Q: The target is a YbaK/aminoacyl-tRNA synthetase-associated domain-containing protein from Bacillota: MTPYEQVKSKLDELNISYDMVEHPPVYTMEEADKYIEGKVGIRTKSLFLTDNKKRRYYLVFMDDDKRLDMKQFGEIIGEKHLKFASENLLMEKLGLKPGFVSIFGLLNNTQKDVQVYFEKDIVSDIPLTFHPNDNTKTMFIGMDDLKKFLNSLGFSYHVVSI

The starting nanobody, numbered sequentially along its chain, is: EVQLVESGGGLVQPGRSLTLSCAASGFTIGDNYAGWYRQAPGKQRELVAAIVRHYTTYADSVKGRFTISRDNAKNSIYLQMNSLRPEDTALYYCAILEFKERKLNITEMYYYWGQGTQVTVSS

A: All structures and effects on binding described here are computed predictions, not laboratory measurements.

Q: What does serine in place of the binder's Tyr55, in CDR2, do?

A: Computed binding goes down sharply. Tyr55 rests against the target's Ile42 and Asp63, and hydrogen bonds to Asp63 and the backbone of Arg43. Serine keeps a hydroxyl but probably cannot reach these partners, and no reliable pose emerges for the mutant.

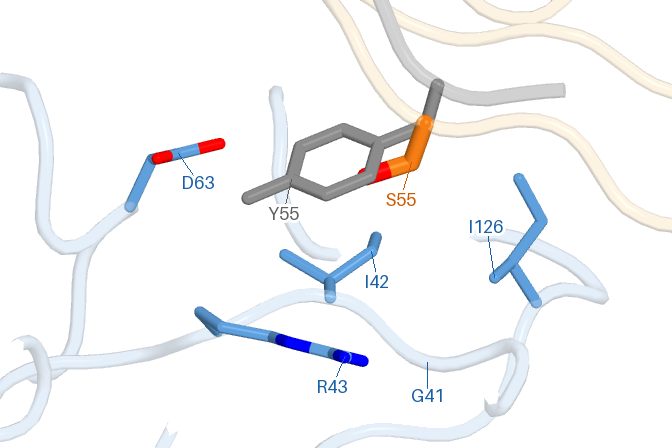
Serine (orange) in place of Tyr55 (gray), with target Gly41, Ile42, Arg43, Asp63 and Ile126 (blue). In every panel, a dashed line is a polar contact in that particular model; the text goes by what most predictions agree on, which may be fewer bonds.

Q: And glutamine in place of Phe99, in CDR3?

A: This is predicted to destabilize the complex severely, leaving the binder's placement uncertain. The phenylalanine ring lies against the target's Lys120, Val123 and Val159. Two valines and a lysine's hydrocarbon stem offer a greasy surface, which a polar amide presumably suits poorly.

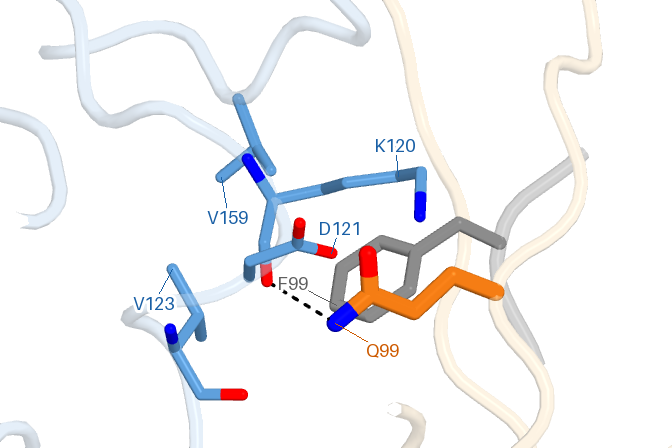
Glutamine in place of Phe99, with target Lys120, Asp121, Val123 and Val159.

Q: How about phenylalanine in place of His54, in CDR2?

A: The modelled interaction gets much weaker. His54 hydrogen bonds to the target's Asp65, which a phenylalanine side chain cannot do. There is no dependable structure to inspect, but a nonpolar ring beside a charged carboxylate is a plausible cause.

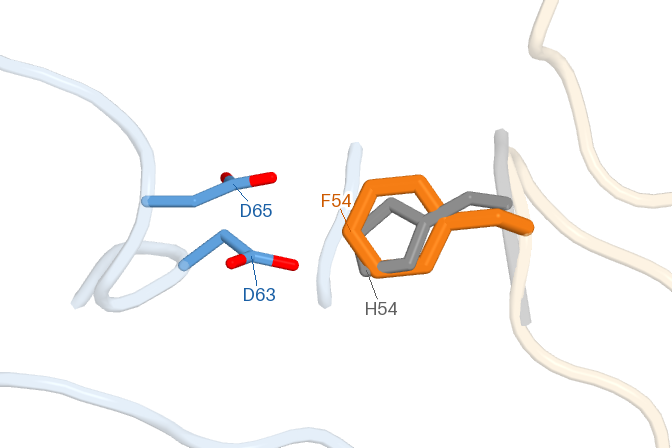
Phenylalanine in place of His54, with target Asp63 and Asp65.

Q: What happens with tryptophan in place of Tyr33, in CDR1?

A: Computed binding drops steeply. Tyr33 sits against the target's Ser124 and Asp125, whereas the mutant cannot be positioned with confidence. The larger double ring may not fit against this loop.

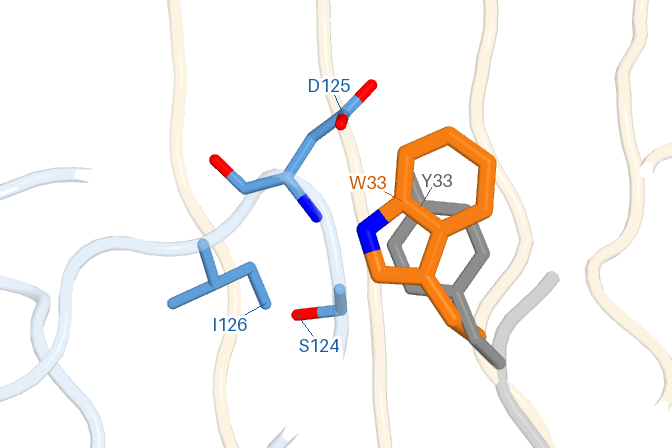
Tryptophan in place of Tyr33, with target Ser124, Asp125 and Ile126.

Q: Back in CDR3, what of leucine in place of Phe99?

A: The modelled interaction becomes far weaker, with no trustworthy pose. Leucine is hydrophobic, so greasiness alone seems insufficient. Covering the target's Lys120, Val123 and Val159 may take a broad, flat ring.

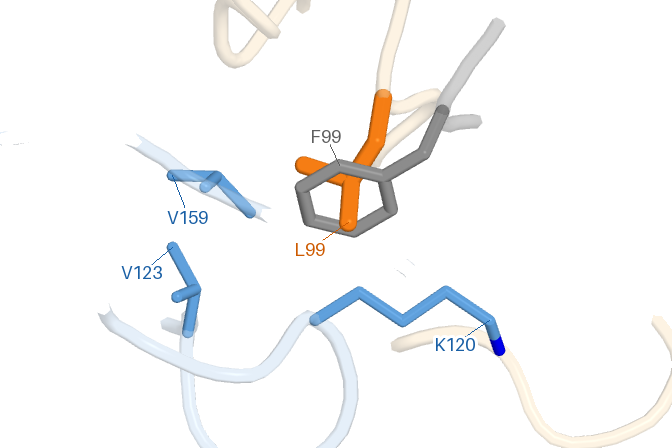
Leucine in place of Phe99, with target Lys120, Val123 and Val159.

Q: And alanine in place of Thr57, in CDR2?

A: Computed binding goes up, and this mutant takes over from the starting sequence as the working design. Threonine touches the target's Val40 and Ile126, while alanine here touches only Ile126. The contacts alone don't explain the gain, though a small nonpolar group may sit more easily there than a branched one bearing a hydroxyl.

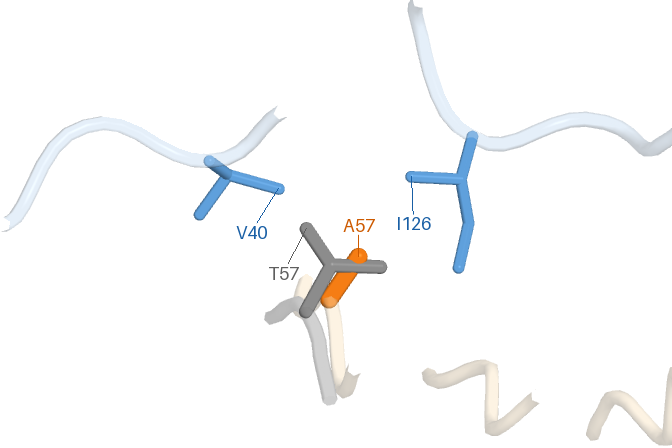
Alanine in place of Thr57, with target Val40 and Ile126.

Q: What does serine in place of the binder's Tyr33 do?

A: Predicted binding holds about level, so Tyr33 stays. Serine keeps contact with the target's Ser124 but not Asp125. Elsewhere, binder Val52 meets target Asp121 and Ser124, while binder Met109 leaves target Val123. Taken with the tryptophan result, this suggests the position tolerates shrinking better than growing.

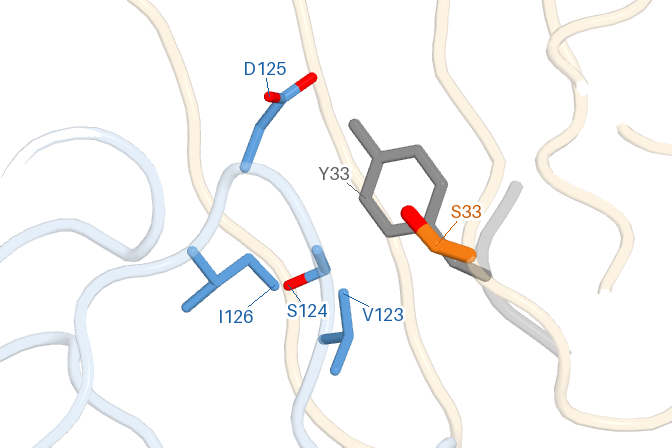
Serine in place of Tyr33, with target Val123, Ser124, Asp125 and Ile126.

Q: How does glycine in place of Arg53, in CDR2, fare?

A: It is predicted to destabilize the complex greatly. Arg53 forms salt bridges with the target's Asp63, Asp65 and Asp121 and leans on Lys66. Glycine offers neither charge nor reach toward this acidic cluster, which likely explains why no convincing pose remains.

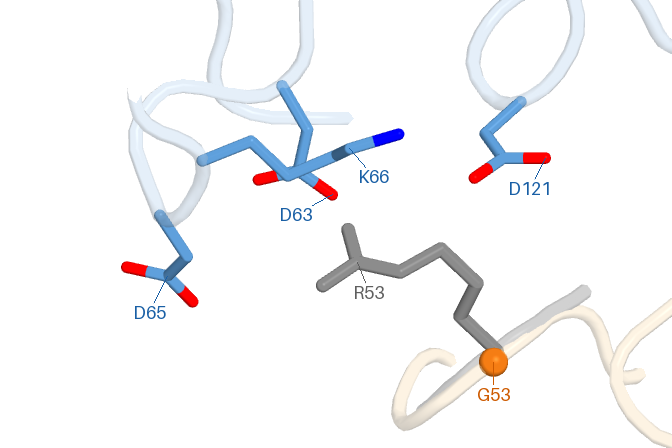
Glycine in place of Arg53, with target Asp63, Asp65, Lys66 and Asp121.

Q: What about valine in place of Leu104, in CDR3?

A: The modelled interaction is essentially unchanged, and the replacement is not kept. Both side chains only graze Ile76, in a target helix, so exchanging them apparently matters little.

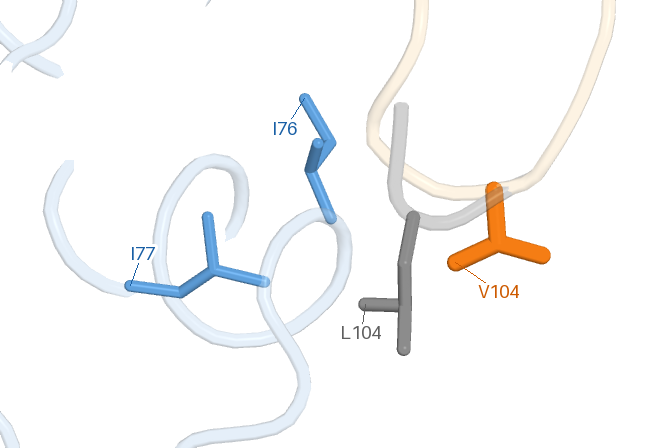
Valine in place of Leu104, with target Ile76 and Ile77.

Q: And isoleucine in place of Ala50, in CDR2?

A: Computed binding goes down a long way. Alanine's methyl group already meets the target's Ile126. A bulkier, branched side chain probably crowds that spot, although the mutant's pose is too uncertain to show it.

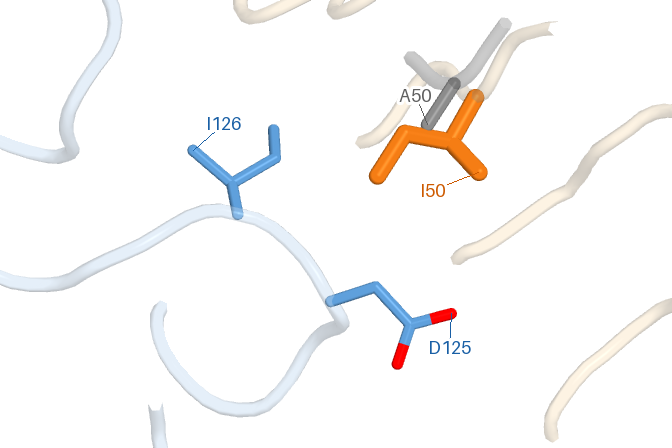
Isoleucine in place of Ala50, with target Asp125 and Ile126.

Q: What comes of arginine in place of the binder's His54?

A: The modelled interaction gets stronger. In the working design, histidine only brushes the target's Asp63 and Asp65. Arginine forms salt bridges with both and lies against Asp65, so its length and positive charge appear to suit this acidic loop. Arg54 is carried forward with Ala57.

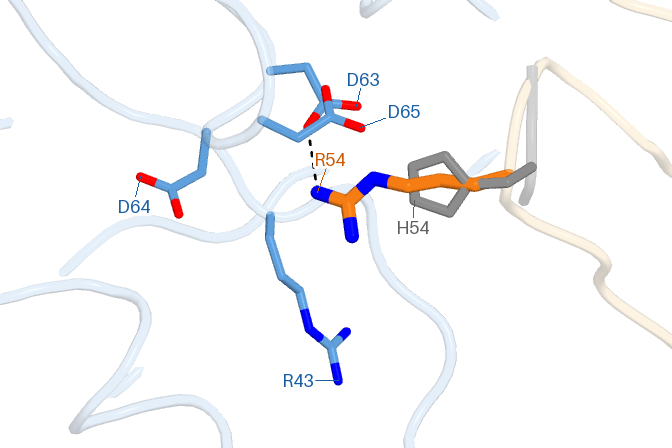
Arginine in place of His54, with target Arg43, Asp63, Asp64 and Asp65.

Q: How about glycine in place of the binder's Leu104?

A: This is predicted to stabilize the complex greatly, and it joins the working design. Leucine has no consistent target contact at this stage, whereas glycine makes a backbone-to-backbone hydrogen bond with target Ser161. Binder Glu101 also hydrogen bonds to Ser161, and binder Ile106 touches target Lys120 and pairs its backbone with that of target Val159. In exchange, the binder's Phe99, Asn105 and Met109 lose contact with the target's Val159, Ile76 and Val123, respectively.

Glycine can adopt backbone angles that are difficult for leucine or valine, which may let CDR3 settle along the end of the target's strand.

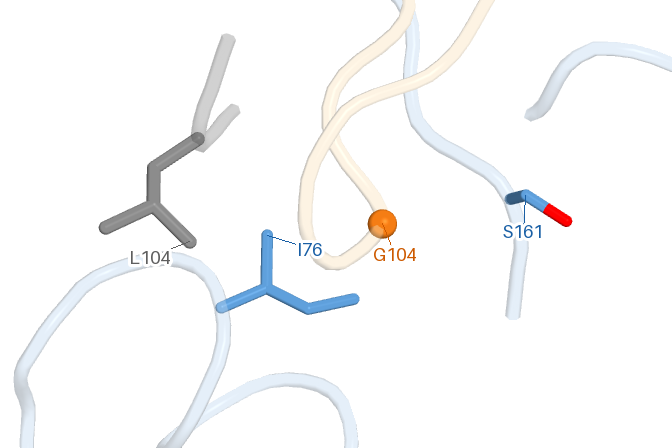
Glycine in place of Leu104, with the old binder overlaid on the new pose beside target Ile76 and Ser161.

Q: What does glutamate in place of Met109, in CDR3, do?

A: Computed binding hardly moves, so methionine remains. Met109 now rests on the target's Val159, while glutamate instead forms a salt bridge with target Lys147. The two interactions may be of similar worth.

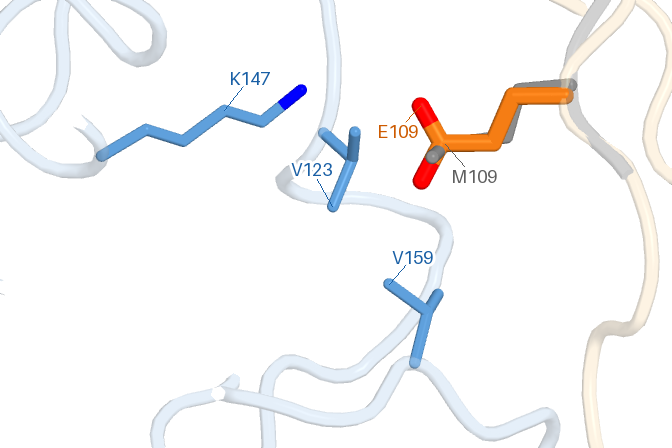
Glutamate in place of Met109, with target Val123, Lys147 and Val159.

Q: And asparagine in place of the binder's Arg54?

A: The complex is predicted to be about as stable, and Arg54 stays. Asparagine gives up the salt bridges to target Asp63 and Asp65 and finds no lasting partner. Binder Tyr55 meanwhile leaves the target's Arg43 and Asp63 for a hydrogen bond to the Gly41 backbone and contact with Ile126. That shift may compensate, or the bridges may matter less with Gly104 present.

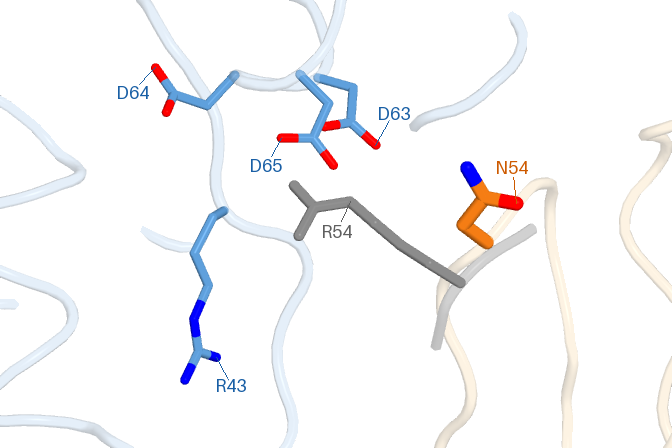
Asparagine in place of Arg54, with target Arg43, Asp63, Asp64 and Asp65.

Q: What happens with histidine in place of Tyr111, in CDR3?

A: The modelled interaction stays much the same, and the working design keeps tyrosine. Either side chain hydrogen bonds to the target's Asp125, which probably explains the tolerance.

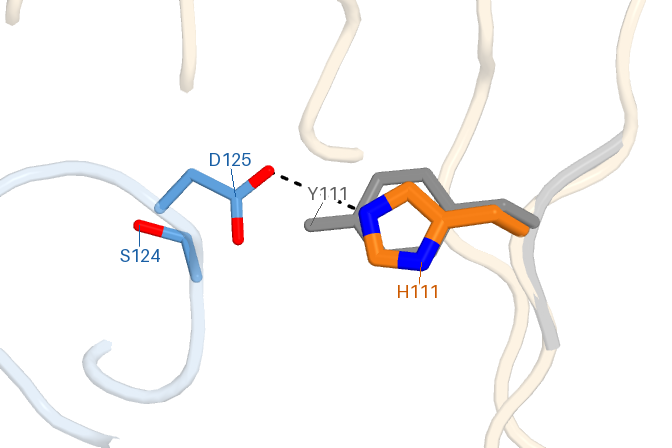
Histidine in place of Tyr111, with target Ser124 and Asp125.

Q: How does leucine in place of Phe99 fare in the current working design?

A: Computed binding goes down, so Phe99 is retained. The ring contacts the target's Lys120 and Val123, but leucine reaches only Lys120. The loss is milder than in the starting design, perhaps because the added contacts elsewhere hold the binder in position.

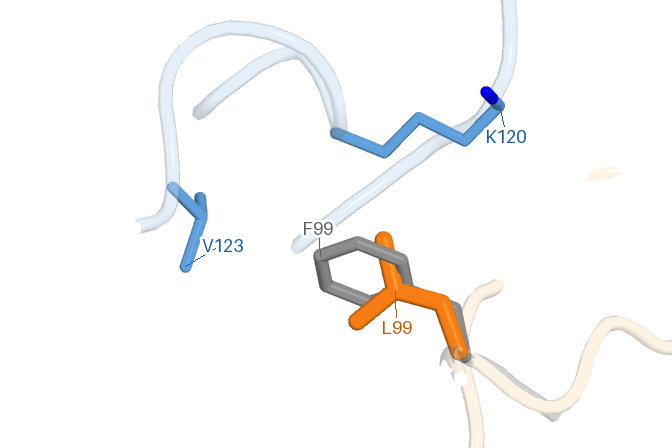
Leucine in place of Phe99, with target Lys120 and Val123.

Q: Which design ranks highest overall?

A: The one with arginine in place of His54, alanine in place of Thr57 and glycine in place of Leu104. Its interface is confidently predicted, and its modelled interaction is far stronger than the starting design's.

Its sequence is: EVQLVESGGGLVQPGRSLTLSCAASGFTIGDNYAGWYRQAPGKQRELVAAIVRRYTAYADSVKGRFTISRDNAKNSIYLQMNSLRPEDTALYYCAILEFKERKGNITEMYYYWGQGTQVTVSS

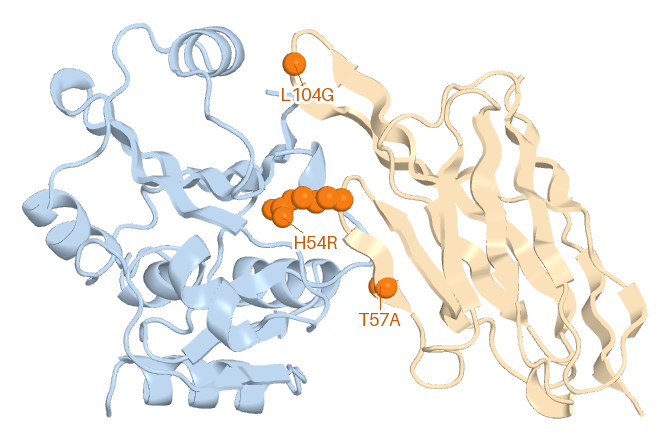
The whole final complex, with the target pale blue, the binder pale orange and the changed residues Arg54, Ala57 and Gly104 as orange spheres.

Q: What does this target want from a binder?

A: In CDR2, the predictions favor Arg53 facing the target's acidic Asp63, Asp65 and Asp121, with Tyr55 supplying both a ring and hydrogen bonds nearby. Binder position 54 does best with a polar residue: arginine improves on histidine, though asparagine matches arginine once Gly104 is present. Small alanines at binder positions 50 and 57 suit the surface around target Ile126.

In CDR3, they favor aromatic Phe99 against target Lys120 and Val123, and Gly104, which comes with backbone pairing to target Val159 and Ser161. Target Asp125 takes hydrogen bonds from the binder's framework Tyr37, which is never varied, and from tyrosine or histidine at 111. The binder also tolerates serine at 33 and glutamate at 109.

The predictions argue against stripping down the binder's Arg53 or Tyr55, trading Phe99 for leucine or glutamine, putting phenylalanine at 54, or adding bulk at 33 or 50.